Q: The target is the xylose activator XylR, an AraC-family protein from Enterobacterales, possibly a single domain of it: MPAKAIKVEQVLDAVGISRSNLEKRFKEEVGETIHTVIHSEKLEKARSLLVSTSLSINEISQMCGYPSLQYFYSVFKKEYDVTPKEYRDRHSEVML

The starting binder is a nanobody, numbered sequentially rather than by an antibody scheme: EVQLVESGGGLVQAGGSLRLSCVASGISIGSYGRAWYRQPPGNERDWVATIIGDDTDYADSVKGRFTVSRDNAKNTLYLQMNSLEPEDTATYYCWDDRYSIWGQGTLVTVSS

Backbone model:
Amino acid sequence: MPAKAIKVEQVLDAVGISRSNLEKRFKEEVGETIHTVIHSEKLEKARSLLVSTSLSINEISQMCGYPSLQYFYSVFKKEYDVTPKEYRDRHSEVML
Amino acid sequence: EVQLVESGGGLVQAGGSLRLSCVASGISIGSYGRAWYRQPPGNERDWVATIIGDDTDYADSVKGRFTVSRDNAKNTLYLQMNSLEPEDTATYYCWDDRYSIWGQGTLVTVSS
């Protein structure tokens, strides 16, 4: 995010539509729930930053909008089967 | 419409137990991640435990004493806290990854 600074609730309030209506319309148009897309985008951003930058894993976690470093480790490992550090160690050597 | 409400906090003596509940409304059952955090008086909010699917993870300070679980039929996340210490005194919050939302918190006070 910039999207972390803009929450779904802020959009709903600004345009005066219900969360149920927004979620239904989004799923109809995109084929995925809005949360699933946001979840995937946050993880892909984190993955990209791990391999392309020297930012600390904590900084990456914060930039991607996770509530804590520990939660980031949990969700990243669930998706990629390795920790963020292990992922970086395996891939970032290509980025010298 | 989407809310998390924590309950079960209160005053307990050191060595005692409490079970906290976090009831979600407006959210369907799923495997999205959920977590417990706590904010001790005068301190920053600290991670306590995470549950994603069947995988659980705990802060070192609570391992062996706290257990996170869920009941998907009741849309409820639990935190069982045993062998409580004064250092566990904090406001406890649940967090839901699906909507990136926090509950309002429930106060736990552990007296010596």

Where do they meet?

A: Mostly on the target's helices. Binder CDR2 covers target Y71, S74, V75 and K78, CDR3 reaches R19, E23, H35 and Y71, and the framework rests on P67, S68 and Q70. Every structure and binding change here is a model's prediction, not a measurement. Each mutant is compared with the reference, the best design so far.

Q: What does S100→R do? This CDR3 serine only grazes target K42.

A: Predicted binding is greatly reduced, and the model finds no reliable pose. Arginine may be too bulky here, or repelled by the lysine.

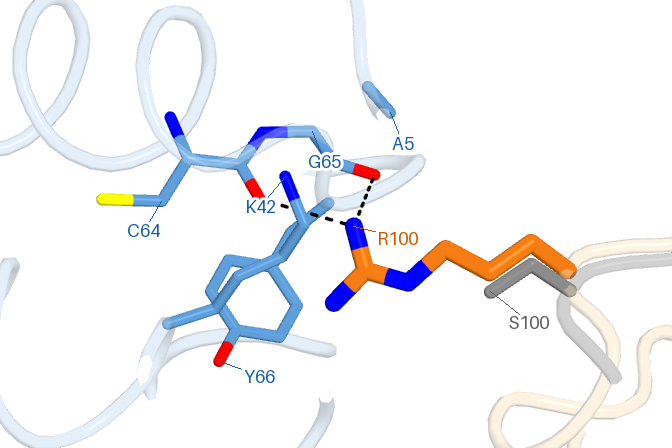
S100→R near target K42 and Y66, with the old side chain gray, the new one orange and target residues blue. These views use one predicted model apiece and draw its polar contacts as dashes; the text goes by what most predictions agree on, which may be fewer bonds.

Q: And D55→N, D97→E and R98→L? D55 forms a salt bridge with target K78, D97 hydrogen-bonds to H35 and Y71, and R98 lies against H35, bonding through the backbone.

A: Predicted binding is sharply reduced, with no dependable pose. Losing the salt bridge could matter, but the three effects cannot be separated.

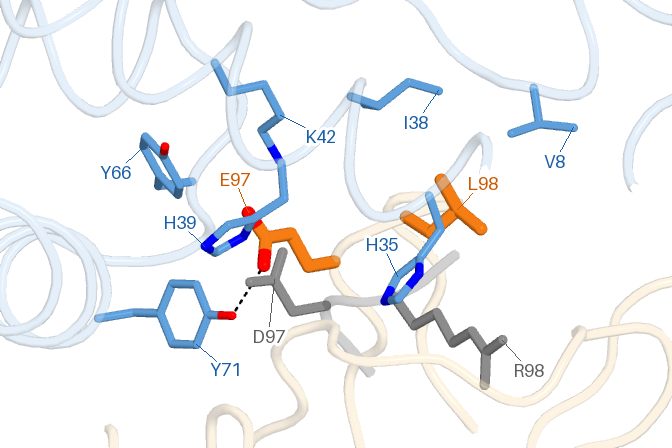
D97→E and R98→L with target H35, H39 and Y71.

Q: What about G53→D, D97→N and S100→D? G53 in CDR2 has no steady contact, D97 holds target H35 and Y71, and S100 brushes K42.

A: The reduction in predicted binding is large, and the placement is uncertain. Position 97 may need its charge, though that mutation is not isolated.

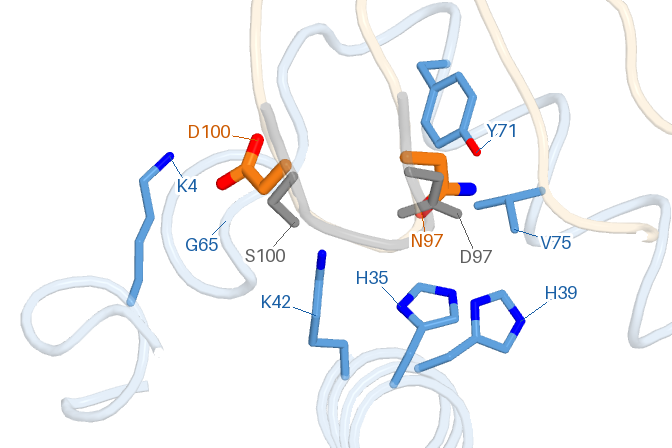
D97→N and S100→D laid onto the reference pose, near target H35, K42 and Y71.

Q: Take I52→N, R98→N and I101→K. I52 in CDR2 nestles among target Y71, S74, V75 and K78, R98 meets H35, and I101 has no regular partner.

A: Predicted binding is greatly reduced, without a convincing pose. Polar asparagine plausibly makes a poor substitute for isoleucine on that largely nonpolar patch.

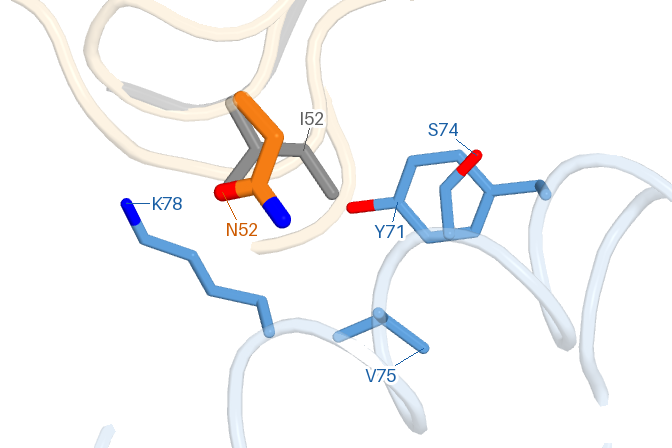
I52→N laid onto the reference pose, among target Y71, S74, V75 and K78.

Q: How do T50→W and Y99→E fare? T50 in CDR2 rests on target Y71, while Y99 in CDR3 lies against R19 and hydrogen-bonds to E23.

A: They leave predicted binding much reduced and the pose unresolved. Tryptophan might crowd Y71, and glutamate might repel E23.

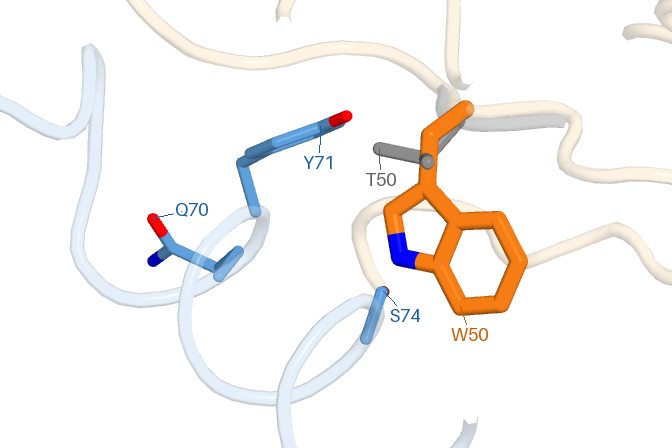
T50→W laid onto the reference pose, beside target Q70, Y71 and S74.

Q: Suppose the mutations are D55→N, Y99→R and I101→V. D55 pairs with target K78, Y99 touches R19 and E23, and I101 makes no steady contact.

A: Predicted binding is heavily reduced, and no trustworthy pose emerges. Removing both an ion pair and an aromatic contact may be too costly.

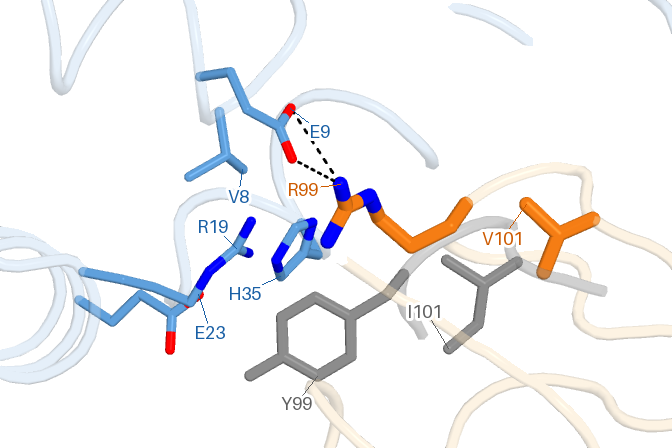
Y99→R and I101→V near target R19, E23 and H35.

Q: What happens with R98→Y, where the arginine has packing and a backbone hydrogen bond with target H35?

A: Predicted binding is improved, and this mutant becomes the reference. Y98 still lies against H35, though without the backbone bond, and binder D57 gains a hydrogen bond to target S74. Tyrosine may fit the histidine better than a flexible, charged chain does, but the contacts only partly explain the gain.

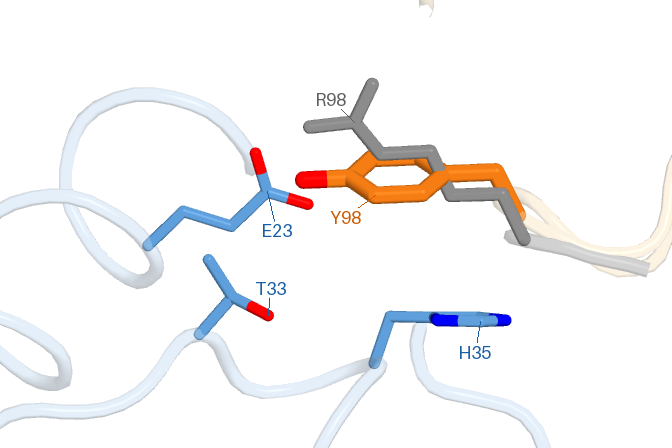
R98→Y with target E23, T33 and H35.

Q: On that background, what of W95→M, D97→M and Y99→D in CDR3? W95 covers target P67 and Y71, D97 hydrogen-bonds to Y71, and Y99 leans on R19.

A: Predicted binding is steeply reduced, with no credible pose. Two rings and a hydrogen-bond acceptor disappear together, which probably strips too much from the loop.

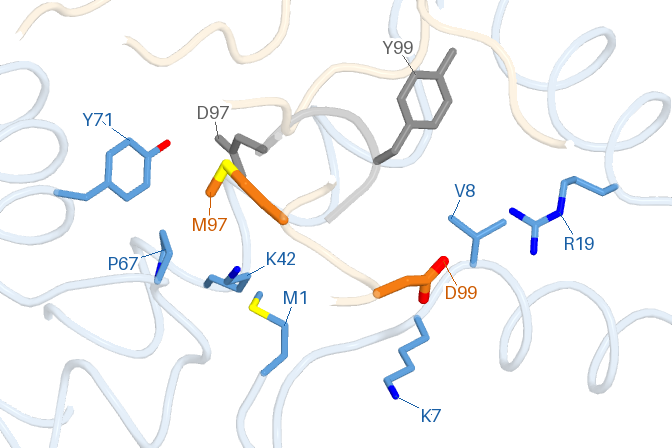
D97→M and Y99→D near target R19, P67 and Y71.

Q: And Y32→R in CDR1, with G53→D and S100→D? None of these positions touches the target steadily in the reference.

A: Predicted binding is improved, and all three are carried forward. D53 forms a salt bridge with target K78, and D100 forms one with K7. R32 skims K78 and E79, while binder D57 loses its bond to S74. The ion pairs are a likely reason, though no mutation is isolated. Both aspartates also appeared in the much weaker mutant containing D97→N, so context matters.

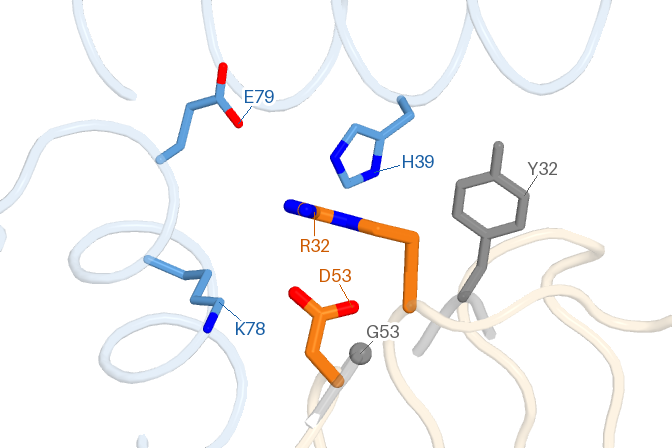
Y32→R and G53→D with target H39, K78 and E79.

Q: What about D57→L, Y98→W and Y99→R? D57 in CDR2 grazes target S74. Y98 now hydrogen-bonds to T33 and, through the backbone, to H35, and both tyrosines rest against H35.

A: There is a large reduction in predicted binding, and no firm pose. Replacing both tyrosines may disrupt the fit around H35.

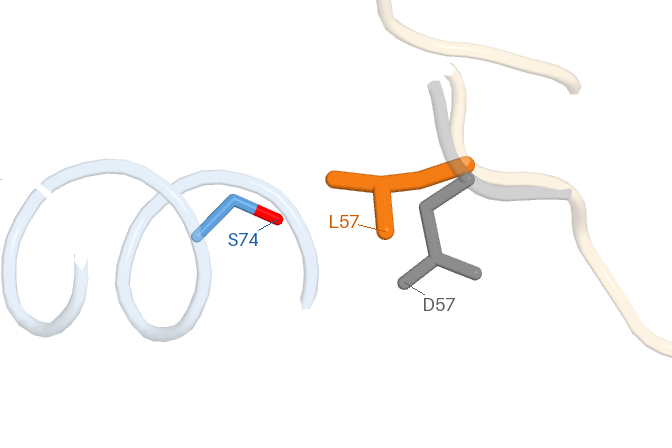
D57→L laid onto the reference pose, beside target S74.

Q: Consider I52→F, D97→E and Y98→F. I52 fills the target patch around V75, D97 bonds to Y71, and Y98 engages T33 and H35.

A: Predicted binding is greatly reduced, and the model cannot place the binder reliably. Phenylalanine could be too large at 52, and at 98 it lacks the hydroxyl that probably bonds to T33.

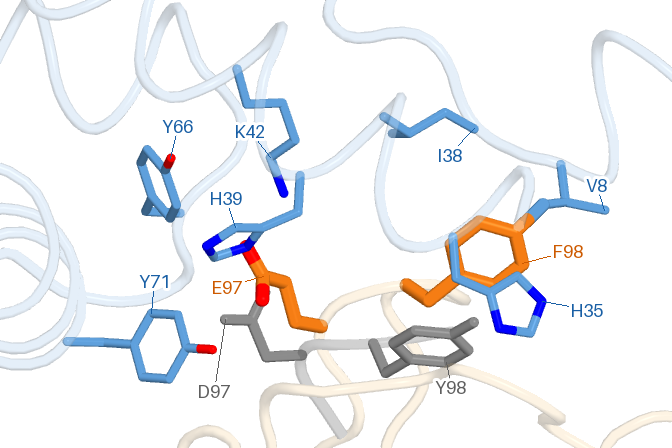
D97→E and Y98→F near target H35, H39 and Y71.

Q: How about T50→D, D53→L and Y98→W? T50 sits on target Y71, D53 pairs with K78, and Y98 bonds to T33 and H35.

A: Predicted binding is reduced. D50 keeps Y71 and adds a hydrogen bond to S74, but L53 touches K78 without a salt bridge. W98 lies on H35 and T36, missing both of the tyrosine's hydrogen bonds. The lost polar contacts seem to outweigh the new one.

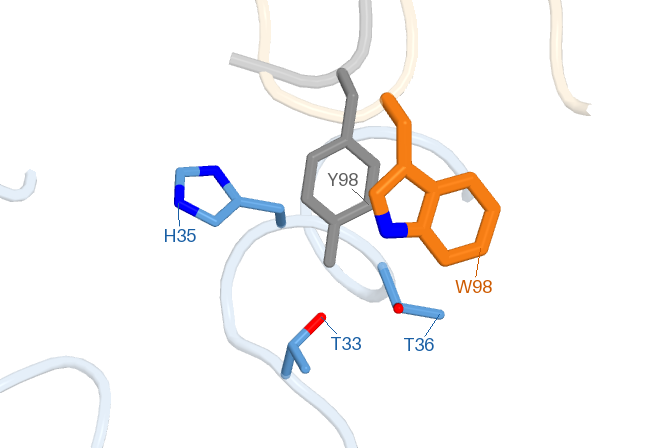
Y98→W with target T33, H35 and T36.

Q: What comes of I52→F with D55→N? I52 contacts target Y71, S74, V75 and K78, and D55 pairs with K78.

A: Predicted binding is sharply reduced. F52 keeps V75 and K78 and reaches H39, but leaves Y71 and S74. N55 hardly meets K78. Binder D54 picks up a salt bridge to K78, and T50 and D57 engage S74, yet these apparently cannot make up for the altered packing and the missing charge.

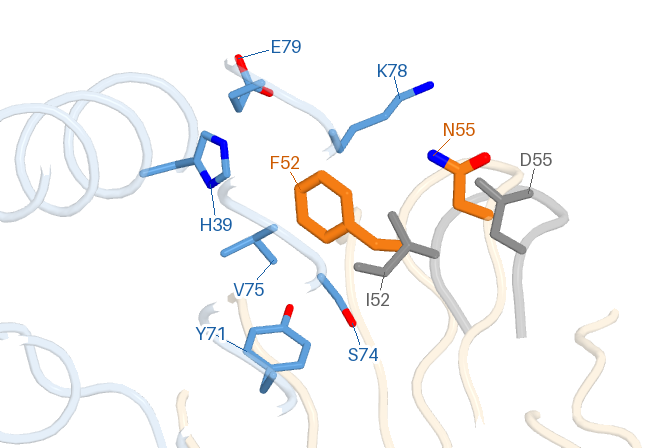
I52→F and D55→N with target H39, Y71, V75 and K78.

Q: And R34→D with D97→E? R34 in CDR1 just brushes target Y71, while D97 lies against it and hydrogen-bonds to it.

A: Predicted binding is improved, making this the new reference. E97 keeps Y71 and adds a hydrogen bond to target H39, which binder R32 now also touches. D34 remains marginal. Glutamate's extra reach may help, but both earlier mutants containing it fared much worse, so the gain belongs to the pair in this background.

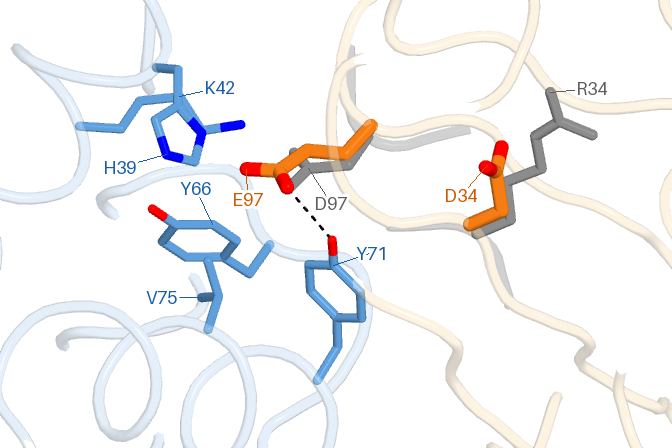
D97→E and R34→D with target H39, K42 and Y71.

Q: What does D57→G do alone, given its faint contact with target S74?

A: Predicted binding is essentially unchanged, and the reference keeps D57. Glycine makes no steady contact, which suggests the aspartate contributes little here.

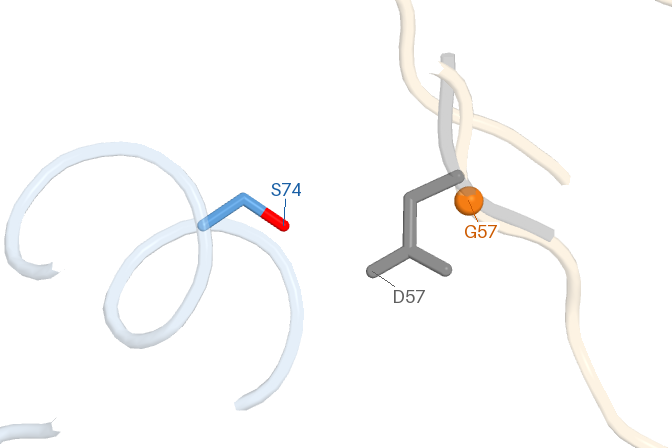
D57→G beside target S74.

Q: What about G33→N and Y99→L? Binder G33 in CDR1 skims target Y71, and Y99 rests on H35.

A: Predicted binding is greatly reduced, and the pose shifts. N33 hydrogen-bonds to target H39, while L99 leaves H35 and only brushes K7 and R19. Binder G30, E97 and Y98 find new partners in H35, K42 and V8, respectively, but V2 loses R19, R32 loses H39, and I52 loses S74. The new contacts probably come at the expense of the overall fit.

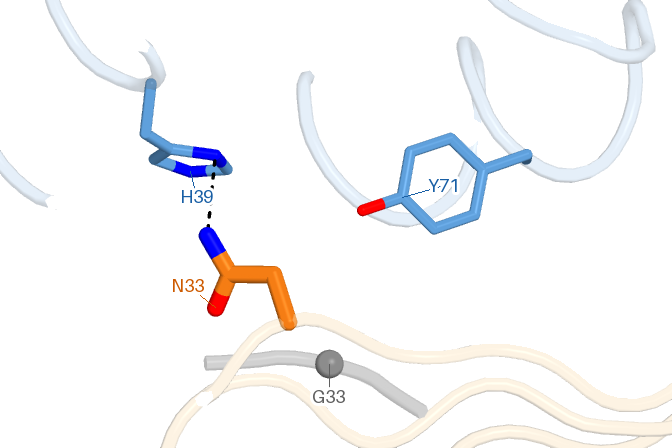
G33→N with target H39 and Y71.

Q: How does T50→A fare, with the threonine lying against target Y71?

A: Predicted binding is reduced. Alanine still touches Y71, but framework V2 loses target R19. Threonine may fill the space better and steady the binder's orientation, although the contacts do not explain that distant loss.

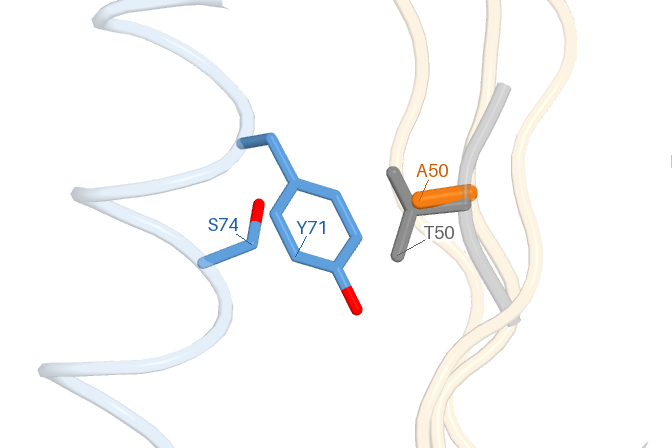
T50→A beside target Y71 and S74.

Q: And D55→G, D57→E and Y99→F? D55 pairs with target K78, D57 grazes S74, and Y99 sits against H35.

A: The result is reduced predicted binding. G55 has no steady contact, E57 hydrogen-bonds to S74, and F99 stays on H35. The missing salt bridge is the likeliest cause, though it is not isolated.

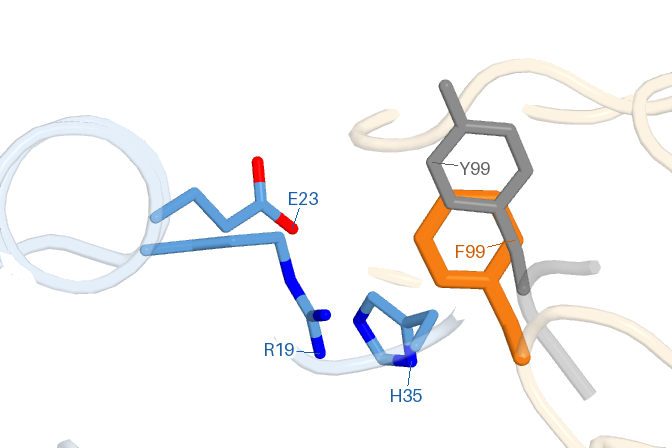
Y99→F with target R19, E23 and H35.

Q: Which design comes out best overall?

A: The one carrying Y32→R, R34→D, G53→D, D97→E, R98→Y and S100→D. Its predicted binding is greatly improved over the start, with moderate confidence in the modelled interface.

Its sequence is: EVQLVESGGGLVQAGGSLRLSCVASGISIGSRGDAWYRQPPGNERDWVATIIDDDTDYADSVKGRFTVSRDNAKNTLYLQMNSLEPEDTATYYCWDEYYDIWGQGTLVTVSS

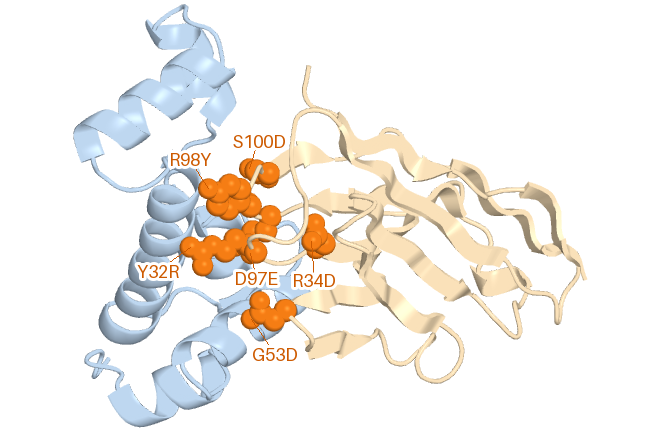
The whole final complex, with the target pale blue, the binder pale orange and side chains that differ from the start as orange spheres.

Q: What does this target want from a binder?

A: The predictions favor close packing around target Y71, supplied by binder A35, T50, I52 and W95, with framework Y37, W47 and W102 covering P67, S68 and Q70. They favor acids facing the target's lysines, D53 and D55 for K78 and D100 for K7, and an acid at 97 that bonds to Y71 and, as glutamate alongside D34, to H39. Target H35 is best served by tyrosines at 98 and 99, with Y98 also bonding to T33. Position 57 can do without its side chain.

The clearest things to avoid are arginine at 100 and alanine at 50, each of which reduces predicted binding alone. Replacing I52, removing the charge at 55 and changing Y99 also look unfavorable, though that evidence comes only from combined mutations.